Student: The site on this bacterial type II toxin-antitoxin toxin, of the RelE/ParE family, mixes greasy side chains with charged ones and stretches of backbone. How does a nanobody cover the grease without stranding polar groups away from water?

The target sequence: MENLRLTKQALGQLKKLNKSDKNTAKNIKSVLLSLNSGNITGEVLQGYSSFFKIRIGKFRLIHTTIDGILIVAIIEKRETVYKTFKHLVKNSDFLNL

The starting nanobody: QVQLVETGGGLVQTGGSLRLSCKASGRTTNPAIMGWFRQAPGKERDFVAKITRKRRTPTYADSVKGRFTISRDNASNMVYLLMNNLKPEDTAVYYCAALVLDYEGGVILEFEMYWGQGTQVTVSS

Tutor: We can examine that through substitutions in the nanobody, numbering sequentially along each chain. All structures and binding effects here are computed predictions, not measurements. The baseline is the best design so far, and each variant is built on it and compared with it.

Student: What does isoleucine in place of Thr52, in CDR2, do?

Tutor: It gives a poorer predicted binder. Both side chains only graze the target's Asp67, so the contacts explain little. A hydrocarbon may suit that carboxylate less well than a hydroxyl does.

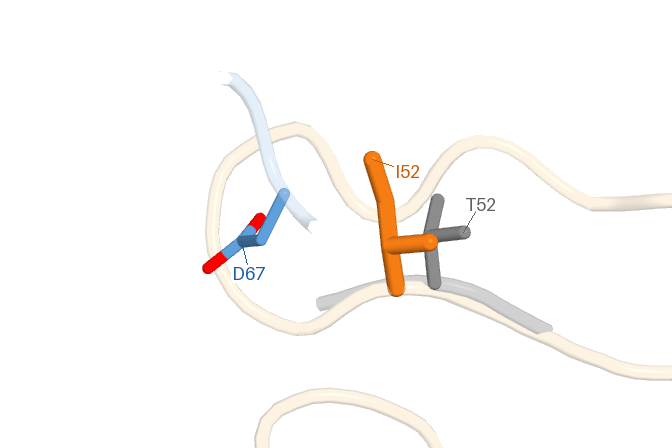
Isoleucine in place of Thr52 near target Asp67, with the old side chain gray, the new one orange and target residues blue. In every panel, a dashed line is a polar contact in that particular model; the text follows the consensus of the predictions, so the two can differ.

Student: And tyrosine in place of Glu112, in CDR3?

Tutor: Predicted binding is about the same, so the baseline stands. Neither residue keeps a steady hold on the target. Elsewhere the loop trades contacts, gaining some with target Thr7 and Lys8 and losing others with Arg5, Ile69 and Ile71.

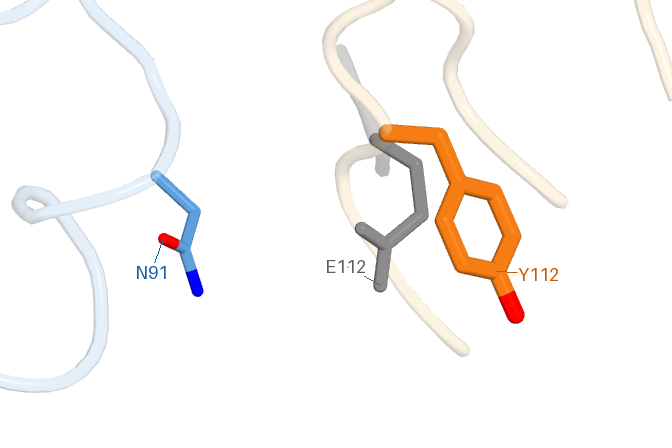
Tyrosine in place of Glu112, shown with target Asn91.

Student: What about glutamate in place of Leu101, also in CDR3?

Tutor: That variant is a far poorer predicted binder. The leucine lies against the target's Ile66 and Ile71, and with glutamate no reliable binding arrangement emerges. Pushing a charge against those hydrocarbons probably costs hydration with nothing in return.

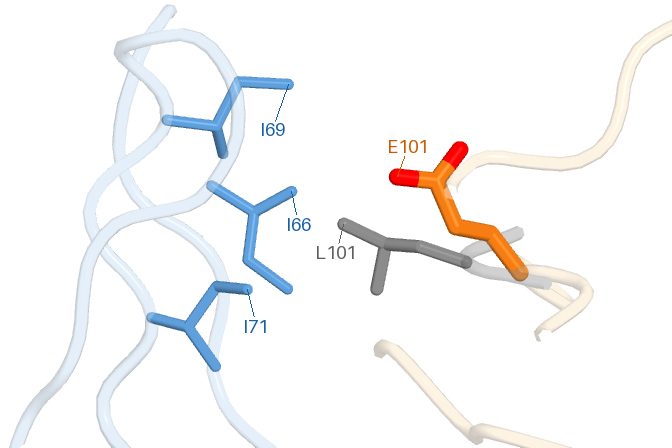
Glutamate in place of Leu101, with target Ile66, Ile69 and Ile71.

Student: How does proline in place of Tyr103 fare, further along that loop?

Tutor: It is a poorer predicted binder. The tyrosine rests on target Arg5 and Ile69, whereas proline makes no lasting contact. The nanobody's Gly105 and Gly106 also lose backbone hydrogen bonds to target Arg5 and Leu6, so proline's rigid ring may be reshaping the loop.

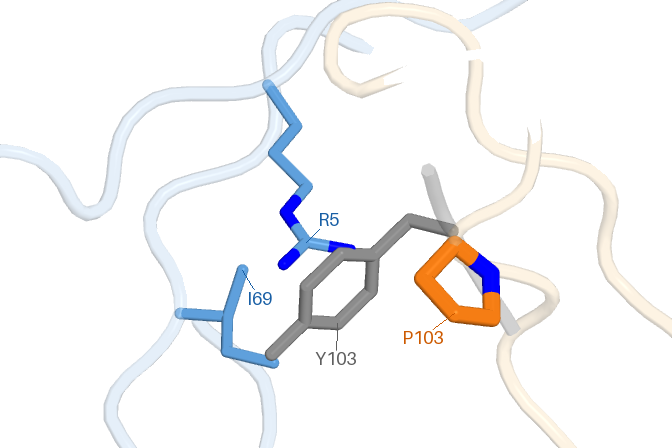
Proline in place of Tyr103, with target Arg5 and Ile69.

Student: Suppose CDR3 has methionine in place of Leu109.

Tutor: The result is neither a better nor a poorer predicted binder, and Leu109 stays. Methionine lies against target Lys8, which leucine only brushes, but the loop loses contacts with target Arg5 and Ile69. The changes may cancel.

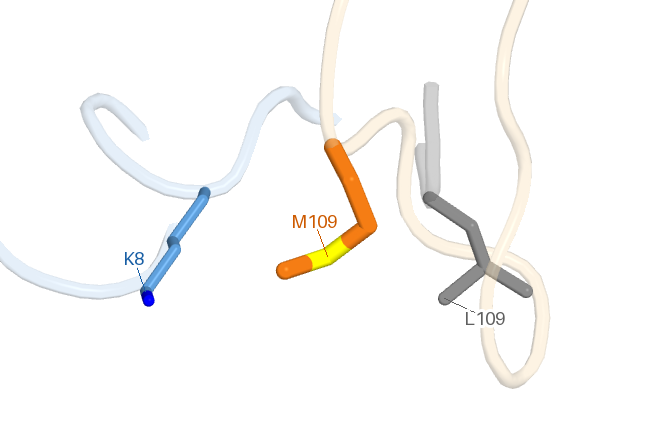
Methionine in place of Leu109, beside target Lys8.

Student: And glycine in place of Leu101?

Tutor: A much poorer predicted binder results. The side chain covering target Ile66 and Ile71 is gone, and the complex has no dependable model. Since glycine adds no charge, lost packing or a floppier loop seems enough to do the damage.

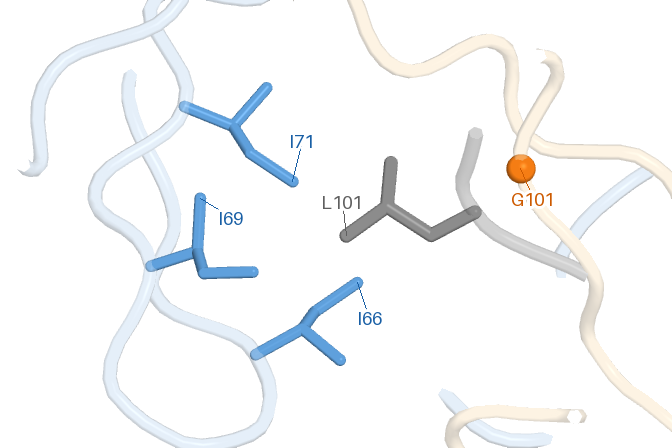
Glycine in place of Leu101, laid onto the earlier design's pose, with target Ile66, Ile69 and Ile71.

Student: What happens with glutamate in place of Met113, late in CDR3?

Tutor: This is a better predicted binder and becomes the baseline. Methionine lies against target Asn91, Ser92 and Phe94. Glutamate still touches the latter two, and adds hydrogen bonds to Ser92 and the backbone of Asp93 and Phe94. Backbone NH groups are good partners for a carboxylate, which plausibly outweighs the like charge on nearby Asp93.

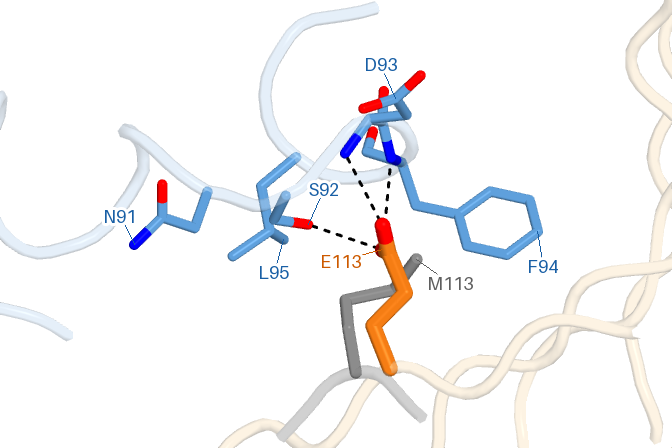
Glutamate in place of Met113, with target Asn91, Ser92, Asp93, Phe94 and Leu95.

Student: Then what about alanine in place of Glu113?

Tutor: Alanine makes it a poorer predicted binder. The glutamate's hydrogen bonds vanish, leaving a backbone-to-backbone bond with target Asn91. That suggests the carboxylate itself contributes, beyond any benefit from removing methionine.

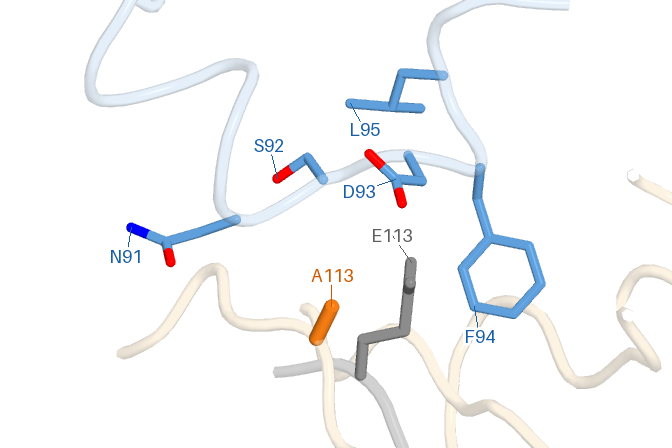
Alanine in place of Glu113, with target Asn91, Ser92, Asp93, Phe94 and Leu95.

Student: How about leucine in place of Ala32 in CDR1, together with glycine in place of Leu99 in CDR3?

Tutor: The pair yields a far poorer predicted binder. In the baseline, Ala32 touches target Asp67 and Leu99 covers target Ile66 and Phe94, but the variant cannot be placed with confidence. Crowding at the first position or a cavity at the second could be responsible.

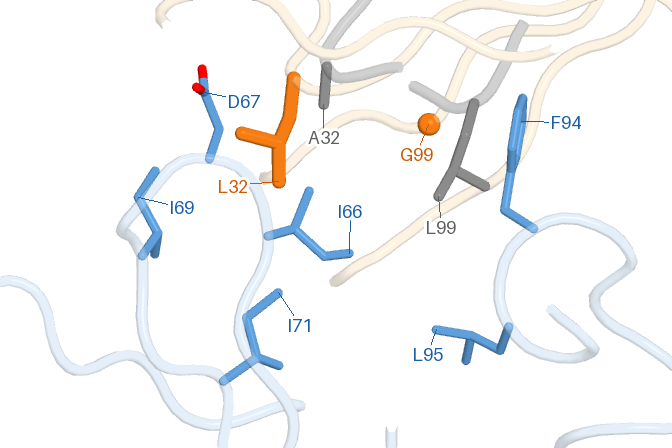
Leucine in place of Ala32 and glycine in place of Leu99, with target Ile66, Asp67, Ile69, Ile71, Phe94 and Leu95.

Student: And serine in place of Ala97, at the base of CDR3, with glutamate in place of Leu101?

Tutor: This too is a much poorer predicted binder. Ala97 meets target Phe94 and Leu101 meets target Ile66, while the variant finds no convincing fit. That glutamate was damaging alone in the starting design, so we learn little about serine.

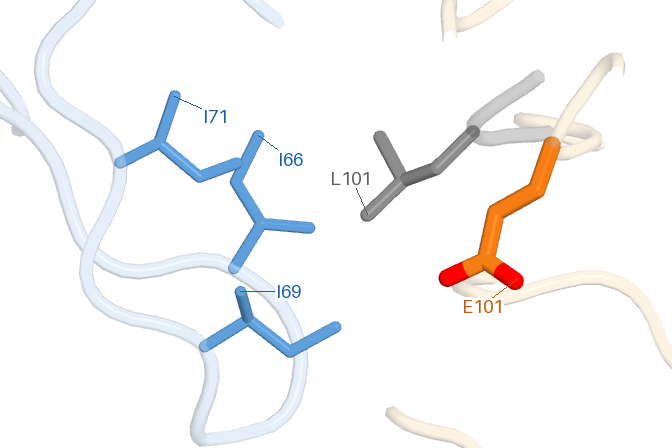
Glutamate in place of Leu101, laid onto the earlier design's pose, with target Ile66, Ile69 and Ile71.

Student: What does leucine in place of Phe111, in CDR3, do?

Tutor: It produces a far poorer predicted binder. The ring nestles among the target's Thr7, Ile66, Ile71, Leu88 and Leu95, while leucine merely skims Ile66. Being hydrophobic is apparently insufficient without the ring's size and shape.

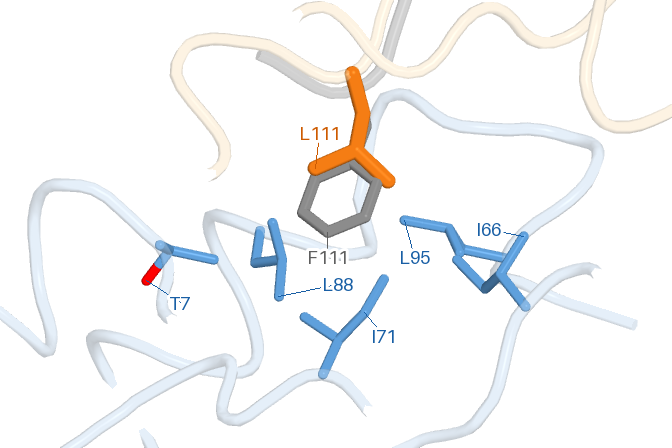
Leucine in place of Phe111, with target Thr7, Ile66, Ile71, Leu88 and Leu95.

Student: And threonine in place of Phe111?

Tutor: Again the variant is a much poorer predicted binder. The ring's contacts go, and no trustworthy complex remains. Smaller still and partly polar, threonine presumably leaves that greasy hollow unfilled.

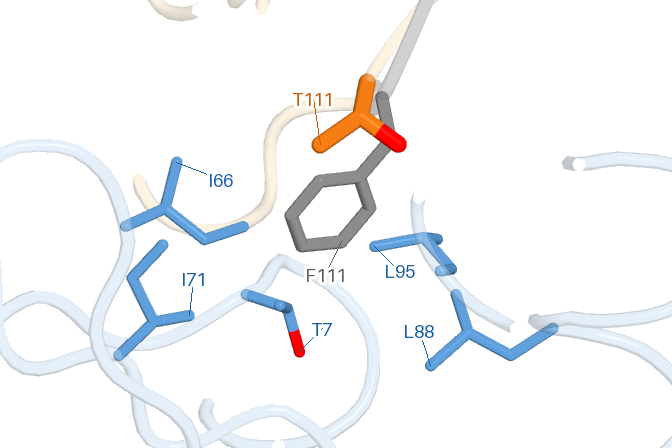
Threonine in place of Phe111, laid onto the earlier design's pose, with target Thr7, Ile66, Ile71, Leu88 and Leu95.

Student: Within CDR3, what about phenylalanine in place of Leu99 plus isoleucine in place of Val107?

Tutor: Together they make a poorer predicted binder. Phe99 adds target Leu95 to the leucine's contacts with Ile66 and Phe94, but the nanobody's Phe111 loses both Ile66 and Leu95. Ile107 keeps valine's contact with target Leu11 and drops Lys8. The rings may compete for space, though neither substitution is isolated here.

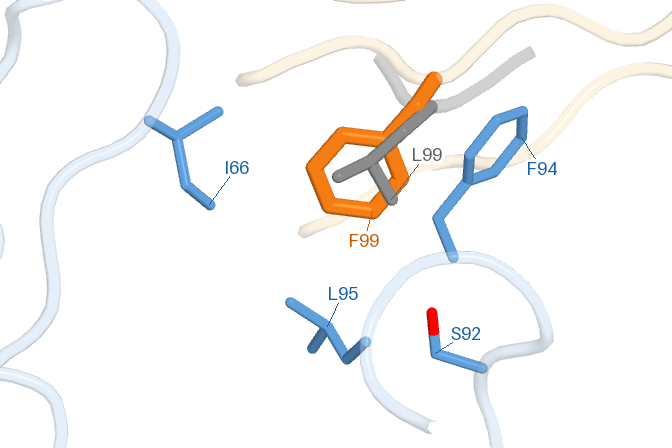
Phenylalanine in place of Leu99, with target Ile66, Ser92, Phe94 and Leu95.

Student: How does tyrosine in place of Leu101 fare?

Tutor: It is a far poorer predicted binder. Tyrosine gives up leucine's contact with target Ile66 and hardly reaches Ile71. Taken with glutamate and glycine, this suggests a need for a medium-sized, nonpolar side chain.

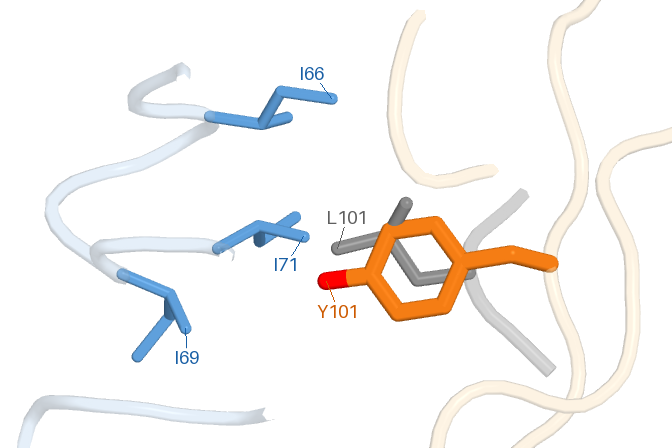
Tyrosine in place of Leu101, with target Ile66, Ile69 and Ile71.

Student: And glutamate in place of Arg53 in CDR2, with leucine in place of Tyr103 in CDR3?

Tutor: That combination is a better predicted binder, and both substitutions enter the baseline. Position 53 keeps its backbone hydrogen bond to target Asp67 but exchanges a salt bridge for a like charge, and Leu103 loses tyrosine's contact with target Ile69. Meanwhile, the nanobody's Thr52 and the backbone of its Arg55 gain hydrogen bonds to Asp67.

Those bonds might compensate, but they also appear in the Tyr101 variant, so contacts alone don't explain the gain. Neither substitution can take the credit individually.

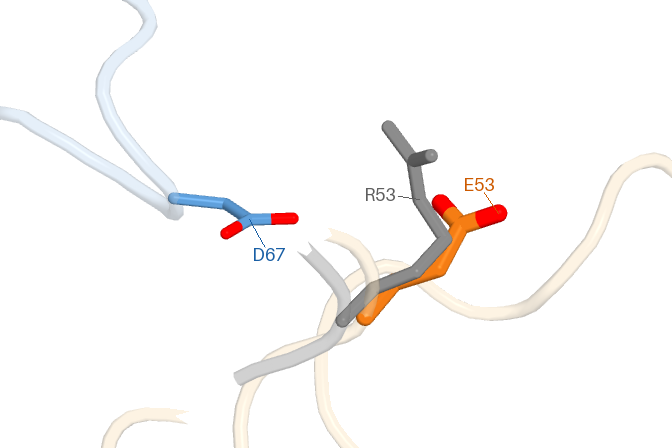
Glutamate in place of Arg53, beside target Asp67.

Student: What about isoleucine in place of Val107 by itself?

Tutor: Predicted binding is essentially unchanged, so valine stays. Isoleucine keeps the contact with target Lys8 and also reaches Leu11, an addition that seems to count for little.

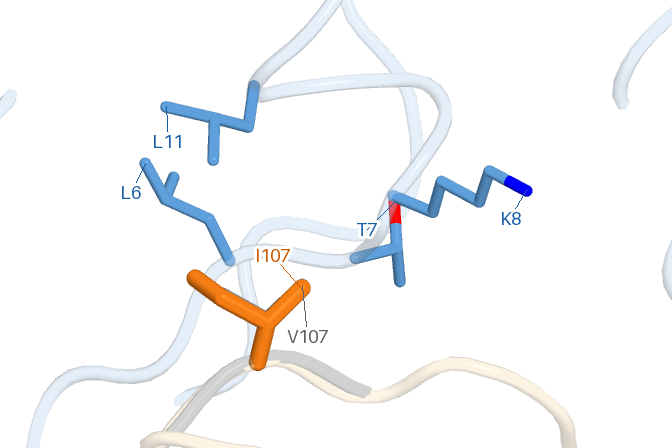
Isoleucine in place of Val107, with target Leu6, Thr7, Lys8 and Leu11.

Student: And lysine in place of Thr52?

Tutor: The variant is a much poorer predicted binder. Threonine now hydrogen-bonds to target Asp67, whereas lysine touches it without that bond or a salt bridge. As isoleucine also did worse, a compact hydroxyl side chain probably fits here better than either grease or a long, opposite charge.

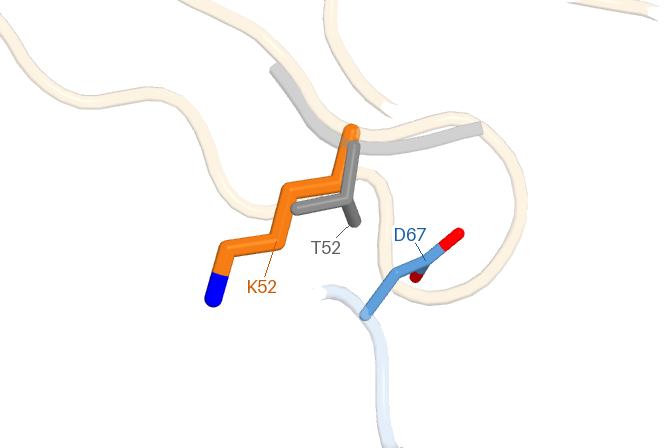
Lysine in place of Thr52, beside target Asp67.

Student: What comes of isoleucine in place of Val107 with valine in place of Ile108, its CDR3 neighbor?

Tutor: A far poorer predicted binder. Val108 retains the backbone hydrogen bonds to target Leu6 and Lys8 and the contacts with Thr7 and Ile71, but loses Arg5. Ile107 shifts from target Lys8 to Leu11. Because Ile107 alone was neutral on this baseline, the shorter side chain at 108 is the likely cause, by itself or in combination.

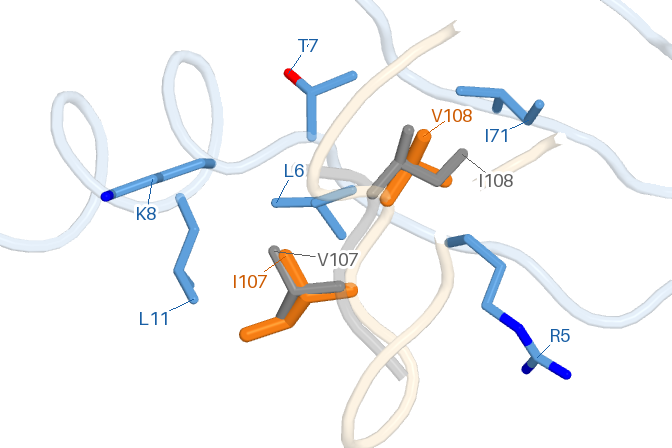
Valine in place of Ile108 and isoleucine in place of Val107, with target Arg5, Leu6, Thr7, Lys8, Leu11 and Ile71.

Student: Which design comes out best overall?

Tutor: The one carrying Glu53, Leu103 and Glu113. It is a far better predicted binder than the start, although its modelled interface is only moderately confident.

Its sequence: QVQLVETGGGLVQTGGSLRLSCKASGRTTNPAIMGWFRQAPGKERDFVAKITEKRRTPTYADSVKGRFTISRDNASNMVYLLMNNLKPEDTAVYYCAALVLDLEGGVILEFEEYWGQGTQVTVSS

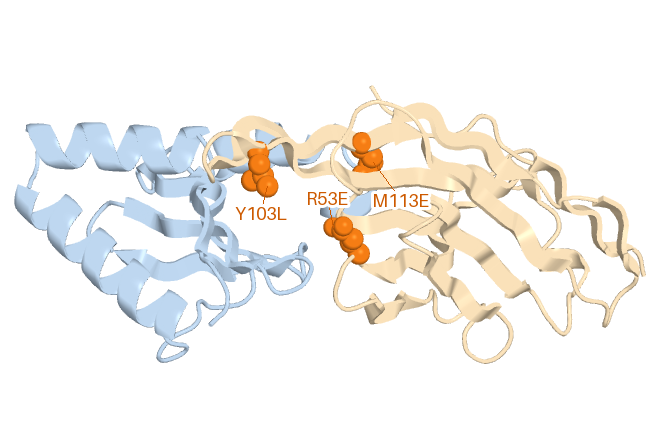
The whole final complex, with the target pale blue, the nanobody pale orange and side chains that differ from the start as orange spheres.

Student: So what does this target want from a binder?

Tutor: The predictions favor closely fitted hydrophobic side chains in CDR3. Phe111 fills the hollow by target Ile71, Leu88 and Leu95, and Ile108 covers Arg5, Thr7 and Ile71 while pairing with the target's backbone. Leucine is preferred at 101, even though its direct contacts fade in the final model. The target's Phe94 is covered by the nanobody's Ile33, Phe37, Ala97 and Leu99, among others.

Around that core, they favor well-placed hydrogen bonds: a carboxylate at 113 for target Ser92 and the adjoining backbone, and Thr52 with the CDR2 backbone for target Asp67. They argue against smaller side chains at 108 and 111, against charge, glycine or an aromatic ring at 101, against proline at 103, and against choosing a residue by its charge alone.